# Engineering a nanobody against a Pseudomonas transcriptional antiterminator

The target was a transcriptional antiterminator from the Pseudomonas aeruginosa group, or possibly one domain of it: MDGYRPIACDLHDYLEIACLYRYRLRLELDGDLCFEAEARTTLIQADQPGGDKAEYLEVEVDGATRLLRLDRLQSITALTEGALFRHVRLR

The starting binder was a 124-residue nanobody: QVQLVESGGGLVQAGDSLTLSCAASGRTFSDSAMGWFRQHPGKEREFVASIRPLFNVAYYADSVKGRFTISRDDVKNMVYLQMNSLKPEDTAVYYCAASRRGGRYNDAEYYDYWGQGTQVTVSS

Backbone model:
Amino acid sequence: MDGYRPIACDLHDYLEIACLYRYRLRLELDGDLCFEAEARTTLIQADQPGGDKAEYLEVEVDGATRLLRLDRLQSITALTEGALFRHVRLR
Amino acid sequence: QVQLVESGGGLVQAGDSLTLSCAASGRTFSDSAMGWFRQHPGKEREFVASIRPLFNVAYYADSVKGRFTISRDDVKNMVYLQMNSLKPEDTAVYYCAASRRGGRYNDAEYYDYWGQGTQVTVSS
Repeated sequence: MDGYRPIACDLHDYLEIACLYRYRLRLELDGDLCFEAEARTTLIQADQPGGDKAEYLEVEVDGATRLLRLDRLQSITALTEGALFRHVRLR
Repeated sequence: QVQLVESGGGLVQAGDSLTLSCAASGRTFSDSAMGWFRQHPGKEREFVASIRPLFNVAYYADSVKGRFTISRDDVKNMVYLQMNSLKPEDTAVYYCAASRRGGRYNDAEYYDYWGQGTQVTVSS
């Protein structure tokens, strides 16, 4: 069982912006996993019944939805032209 | 000790404007989302408006869009709610709130700090 540790509120802002404007992001996660996805929304849910809540980024990859736990994101890069940010380190 | 203190409430007529203020003390909240919620008699608190710390993106409940404006002054550690074109259904206790966490901007559960509220009464 992994305890979720919230990211800082101001870093969360980059995710909110990405979701608001549905940015295409390059995502770097733990384990050298890297891929591109479209940001959709953020949400909070328990990892298991009665467990601690965790925050997730919902993204779309090739027409399918994926949920990414926020404390496992190392960085995001906005690929959308005119984006309000470029590369942001979350961890 | 951290405090949020609302002020500026009162009795006004329908169509009037009113500005609510929220003074934060005990810490700065420049890294925090700030919000306003309101509570009608016998109801649960409902979201009114919030403003994000980094890009100052504001979110509004549908019932107040176009009439209310949230703003912040991080130098003075203040948050404001400008309320225009007030209606009797805006009558409620208004609460200032702050969150140091992410989470949903419109969900009271994710706000960590709360003021004690200020009454706004709009007569027809």

The site centred on a helical stretch of the target containing the acidic D10 and D13 and the more hydrophobic C9, Y14 and I17. Binder residues R52 to F55, in CDR2, lay against this stretch, while CDR3 reached target C9, H12, I44, K53 and E55. Residues are numbered sequentially along each chain, not by an antibody scheme. Every structure and every effect on binding described here was computed rather than measured.

(1) Y110A, in CDR3, weakened predicted binding relative to the starting design. The tyrosine had rested against target I44, and with alanine the nanobody could not be placed reliably. The starting arrangement may have depended on that ring covering a hydrophobic side chain.

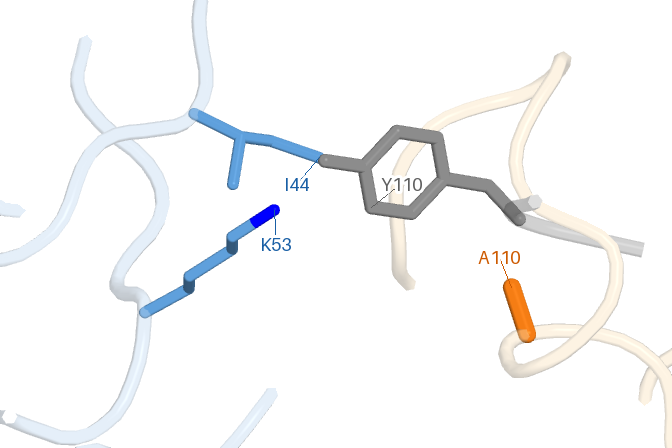
Y110A near target I44 and K53, with the old side chain gray, the new one orange and target residues blue. Only one of the repeated predictions is pictured each time, with dashes for its possible hydrogen bonds; some don't hold up in repeat predictions, and the text doesn't count them.

(2) L54Y/Y59F/Y105K came out behind the starting design in the prediction. L54 had packed against target D13 and Y14 and hydrogen-bonded to D13 through its backbone. Y59, also in CDR2, only grazed target E16, and Y105 in CDR3 had no stable partner. L54 had the most to lose, but no dependable model emerged to show which change mattered.

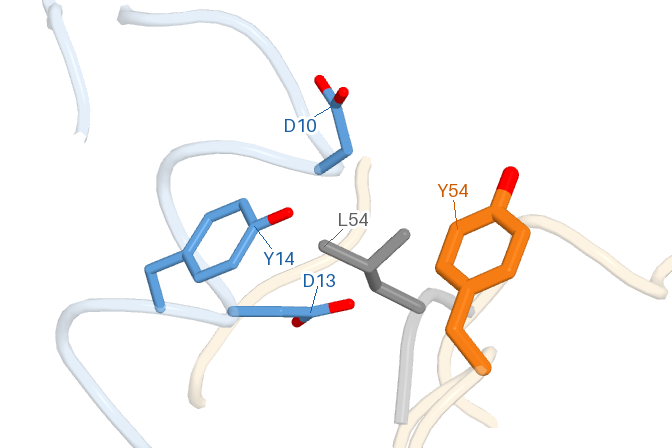
L54Y beside target D10, D13 and Y14.

(3) R52V/S99A/R100T was inferior to the starting design by the score. R52 had formed a salt bridge with target D13 and a hydrogen bond to the backbone of target C9, neither of which a valine side chain can make. In CDR3, S99 had brushed the same cysteine and R100 had bonded to it backbone to backbone. The new geometry was uncertain, and the loss could not be assigned to any one change.

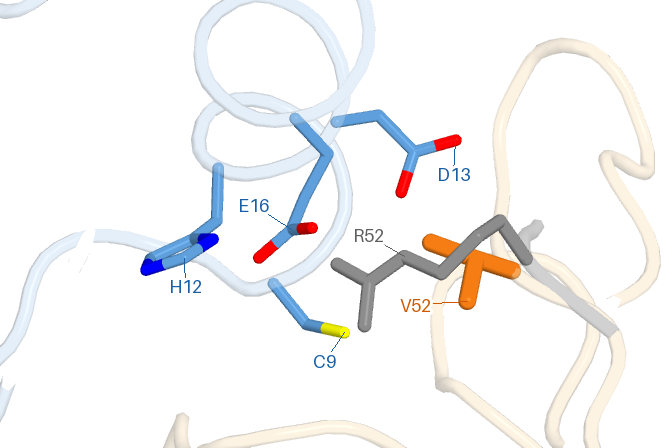
R52V laid onto the earlier pose, with target C9, H12, D13 and E16.

(4) With L54F alone, predicted binding was weaker and no clear binding mode was found. Phenylalanine is hydrophobic too, so shape was the likely difficulty: a broad, rigid ring may not fit where the branched leucine met target D13 and Y14.

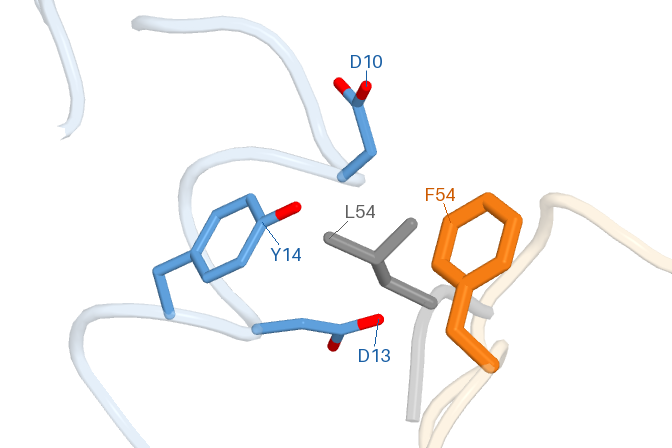
L54F beside target D10, D13 and Y14.

(5) Y110R fell behind the starting design in the prediction and gave no trustworthy placement. Arginine is long but charged and flexible, and was presumably a poor substitute for an aromatic ring against target I44.

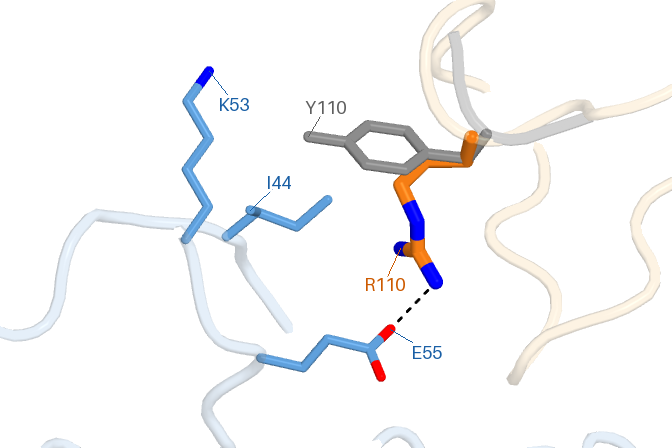
Y110R near target I44, K53 and E55.

(6) L54F/Y59F/G102S scored as inferior, with its position on the target unresolved. Y59 had lightly touched target E16, and G102 in CDR3 had skimmed target I7, C9, H12 and E55. Because L54F was unfavorable by itself, the result said little about the other two changes.

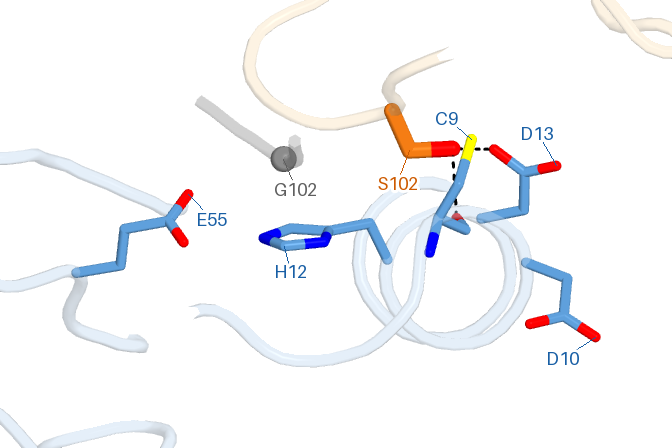
G102S among target C9, D10, H12, D13 and E55.

(7) D31N, in CDR1, gave weaker predicted binding. The aspartate had made only glancing contact with target C9 and D10, and removing a negative charge near another might have been expected to help. The variant could not be modelled with confidence, and the contacts did not explain the loss.

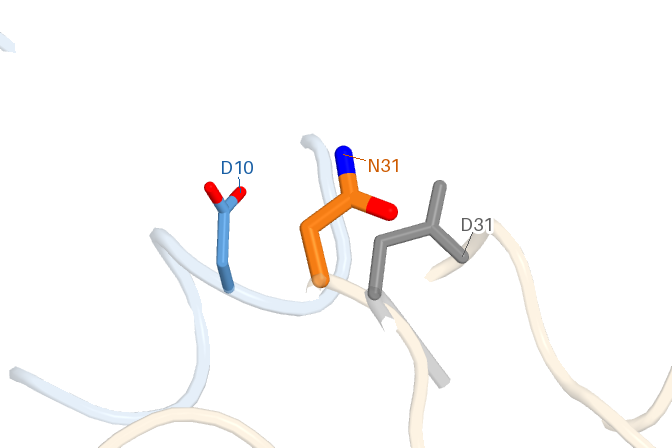
D31N near target D10.

(8) Y59D/G103D/Y110I came out behind in the prediction, without a well-defined complex. The backbone of G103 had hydrogen-bonded to target H12 and E55, Y59 had lain near target E16, and Y110 had covered target I44. The new aspartates may have been repelled by those glutamates, although the loss of glycine's flexibility or of the ring at 110 could also have contributed.

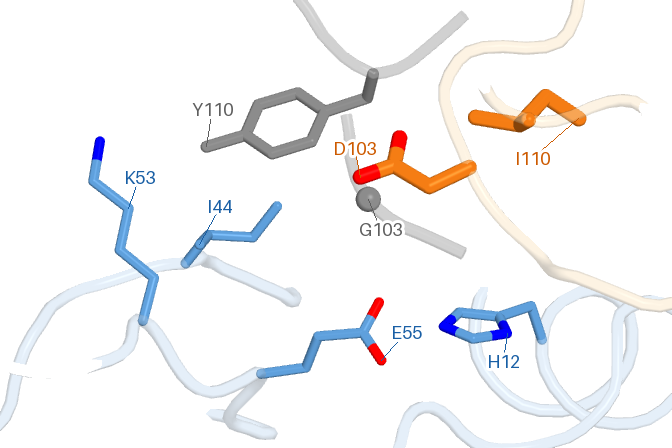
G103D and Y110I with target H12, I44, K53 and E55.

(9) L54K/F55N/E109D was inferior by the score, leaving the starting sequence as the best design so far. L54 and F55 had together covered target D13, Y14 and I17, and E109 in CDR3 had formed a salt bridge with target K53. No reliable structure resulted, but polar replacements plausibly spoiled the packing, and the shorter acid may have fallen short of the lysine.

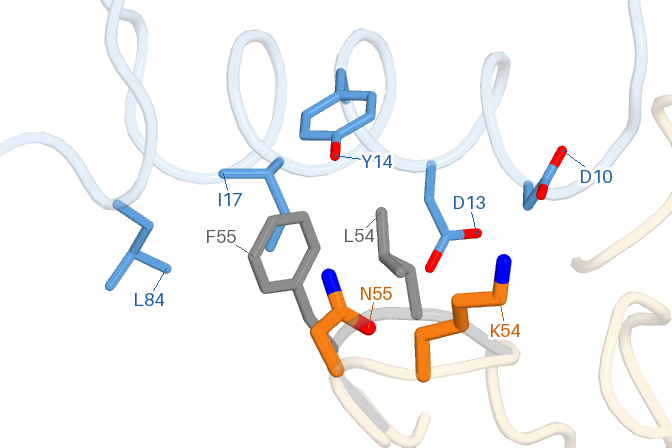
L54K and F55N laid onto the earlier pose, with target D10, D13, Y14, I17 and L84.

(10) R52I made predicted binding stronger and was carried forward. Isoleucine gave up the salt bridge to target D13 and the hydrogen bond to target C9, but still packed against D13. The nanobody shifted, bringing L54 against target I17, F55 against target L84 and V57 against target Y21. P53 lost its packing with target C9 and D13, and L54 its backbone hydrogen bond. The broader hydrophobic contact apparently outweighed these losses. The result also showed that design 3 had not established a need for arginine here.

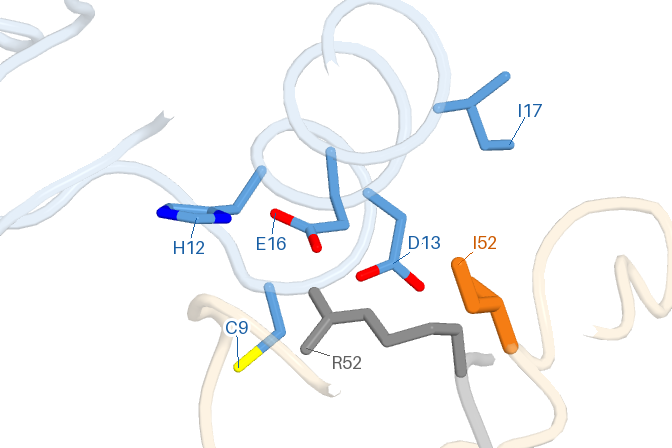
R52I with target C9, H12, D13, E16 and I17.

(11) F55D/V57L/Y59K came out far behind design 10 in the prediction. These CDR2 residues had covered a hydrophobic surface: F55 met target Y14, I17 and L84, V57 met target I17 and Y21, and Y59 met target L20. The variant had no convincing placement. Burying two charges there was probably costly, though the effect of the milder V57L could not be separated.

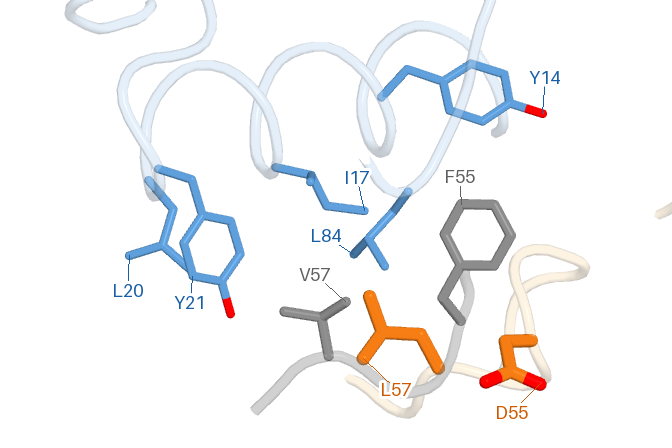
F55D and V57L with target Y14, I17, L20, Y21 and L84.

(12) For L54Y/G102N/Y110V, predicted binding was far weaker than for design 10, and the binding mode was undetermined. L54 had sat against target D13, Y14 and I17, G102 close to target C9 and H12, and Y110 against target I44. A poorly fitting ring at 54 would agree with design 4, but the CDR3 changes may have shared the blame.

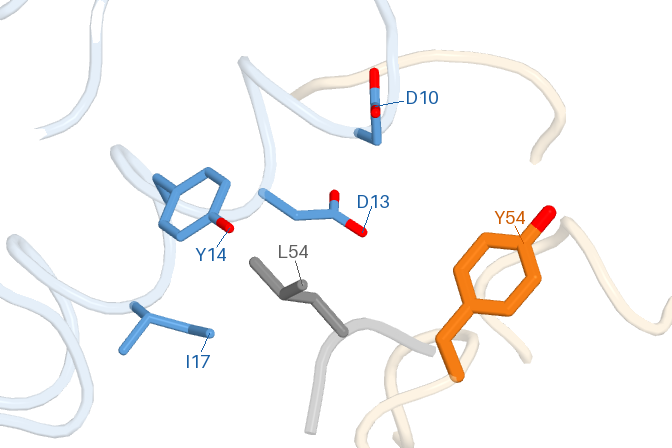
L54Y laid onto the earlier pose, with target D10, D13, Y14 and I17.

(13) D107L, in CDR3, was superior by the score and joined R52I in the best design so far. Neither residue at 107 made a lasting contact with the target, but binder R104 gained a hydrogen bond to target T41, on a strand. The benefit was presumably indirect, arising from an altered loop shape or from less negative charge near an acidic site.

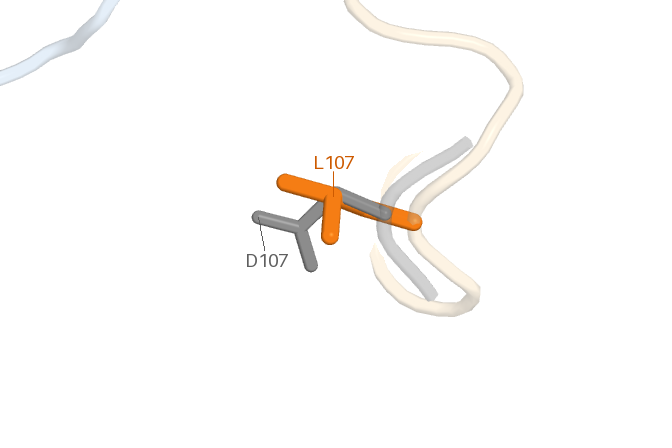
D107L, with no target residue close enough to be drawn.

(14) S32Y/A58P/Y110M came out ahead of design 13 in the prediction, and all three changes were kept. Position 32, in CDR1, had no stable contact before or after, P58 in CDR2 just reached target L20, and methionine lost the tyrosine's contact with target I44. Elsewhere, I52 gained packing against target I17, and P53 against target D13. Better seating of CDR2 may explain the gain, and in this background the ring at 110 was dispensable.

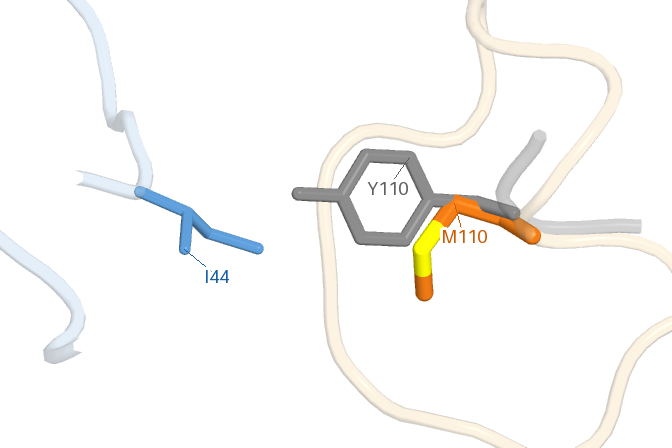
Y110M near target I44.

(15) L54K/G103S/Y105F weakened predicted binding relative to design 14. Lysine kept the leucine's packing partners and added a backbone hydrogen bond to target D13. S103 made only light contacts, and the backbone of binder R104 gained a hydrogen bond to target E16. F105 packed against that glutamate but lost the tyrosine's hydrogen bond to target D13. The missing hydroxyl, or a charge beside target Y14 and I17, may have cost more than the added contacts supplied.

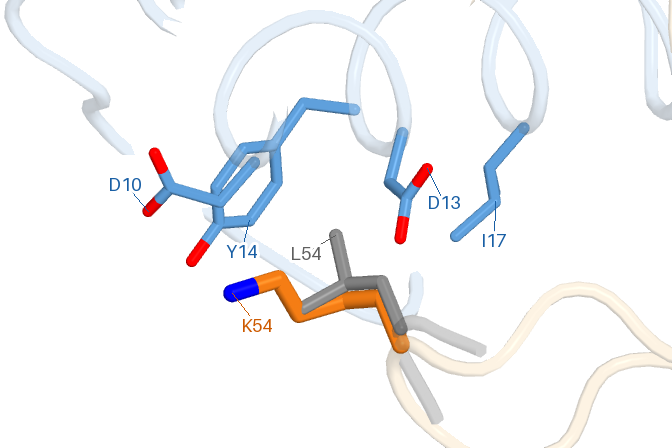
L54K beside target D10, D13, Y14 and I17.

(16) By the score, P53F/L54F/R104S was far inferior to design 14. P53 had leaned on target D13, L54 on target D13, Y14 and I17, and R104 on target T42. With no credible complex to inspect, crowding by two adjacent rings was a reasonable guess, perhaps compounded by the shorter side chain at 104.

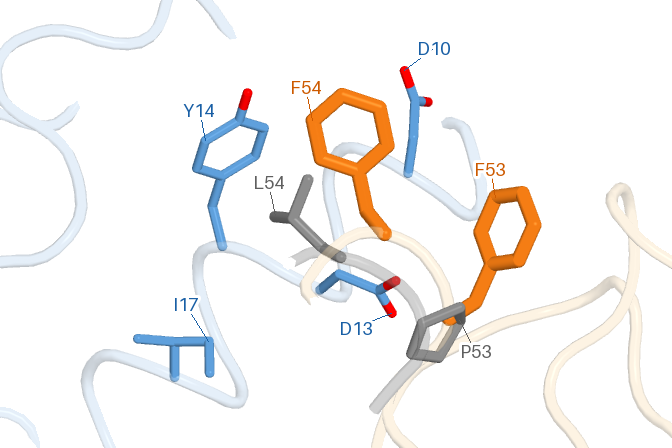
P53F and L54F with target D10, D13, Y14 and I17.

(17) Y59I/S99A/N106T strengthened predicted binding over design 14 and became the best design so far. Isoleucine preserved the hydrophobic contact with target L20, while CDR3 positions 99 and 106 remained without firm partners. Binder R101 gained packing against target D10 and a salt bridge with target D13. L54 recovered its backbone hydrogen bond to that same D13, and P53 ceased to pack against it. The three changes may jointly have adjusted the loops, but none could be credited alone.

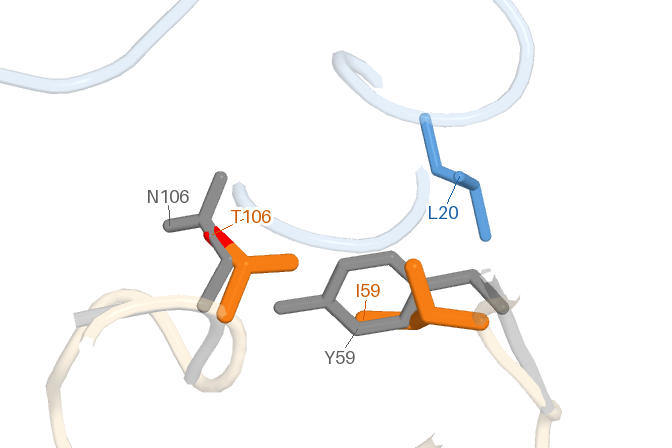
Y59I and N106T, shown with target L20.

(18) G102E/G103E/R104Y finished far behind design 17 in the prediction and could not be positioned with any certainty. The glycines had passed close to target C9, H12, D13, E16 and E55, and R104 had packed against target T42. Adding two glutamates and removing an arginine probably set up repulsion with this acidic surface, besides putting bulk where there had been no side chains.

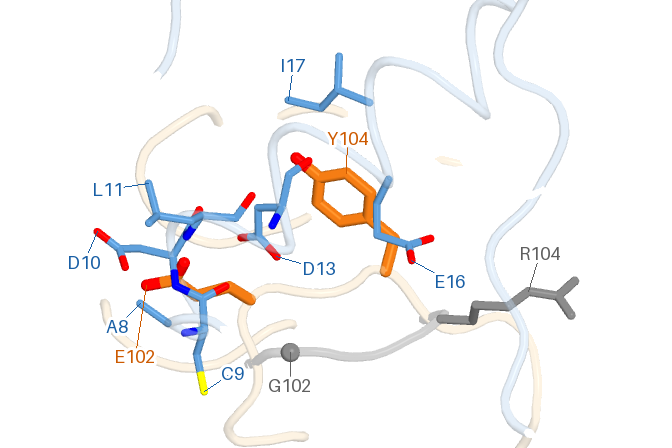
G102E and R104Y laid onto the earlier pose, with target residues including C9, D10, D13, E16 and I17.

Design 17 was the best overall, carrying S32Y/R52I/A58P/Y59I/S99A/N106T/D107L/Y110M. Its predicted binding was far stronger than that of the starting design, and its interface was modelled with moderate confidence.

Its sequence was: QVQLVESGGGLVQAGDSLTLSCAASGRTFSDYAMGWFRQHPGKEREFVASIIPLFNVPIYADSVKGRFTISRDDVKNMVYLQMNSLKPEDTAVYYCAAARRGGRYTLAEMYDYWGQGTQVTVSS

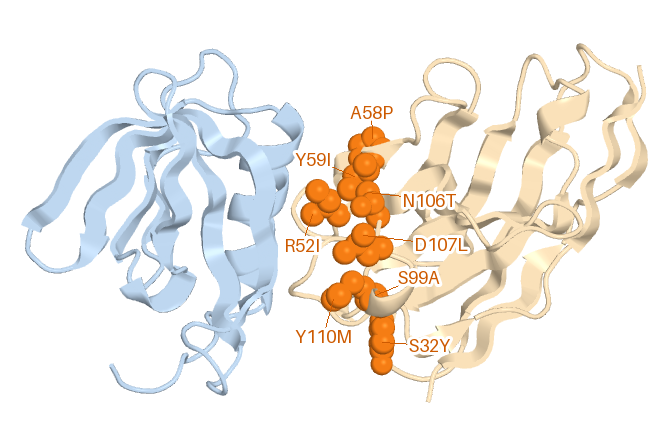
The final complex, with the target pale blue, the binder pale orange and side chains that differ from the start as orange spheres.

Against this target, the predictions favored a hydrophobic CDR2 face. Branched aliphatic residues suited binder positions 52 and 54, which together covered target D13, Y14, E16 and I17. The aromatic F55 met target Y14 and L84, V57 met target I17 and Y21, and I59 met target L20. CDR3 supplied the polar partners for target D13, a positive charge from R101 and a hydrogen bond from Y105, while R104 rested on target T42. Away from direct contact, leucine was preferred to aspartate at 107.

The predictions disfavored aromatic rings at binder position 54, charged residues on the hydrophobic CDR2 face, and larger residues, especially acids, in place of G102 and G103. Of these preferences, only those at 52, 54 and 107 rested on single changes, and the rest were inferred from contacts and combined changes.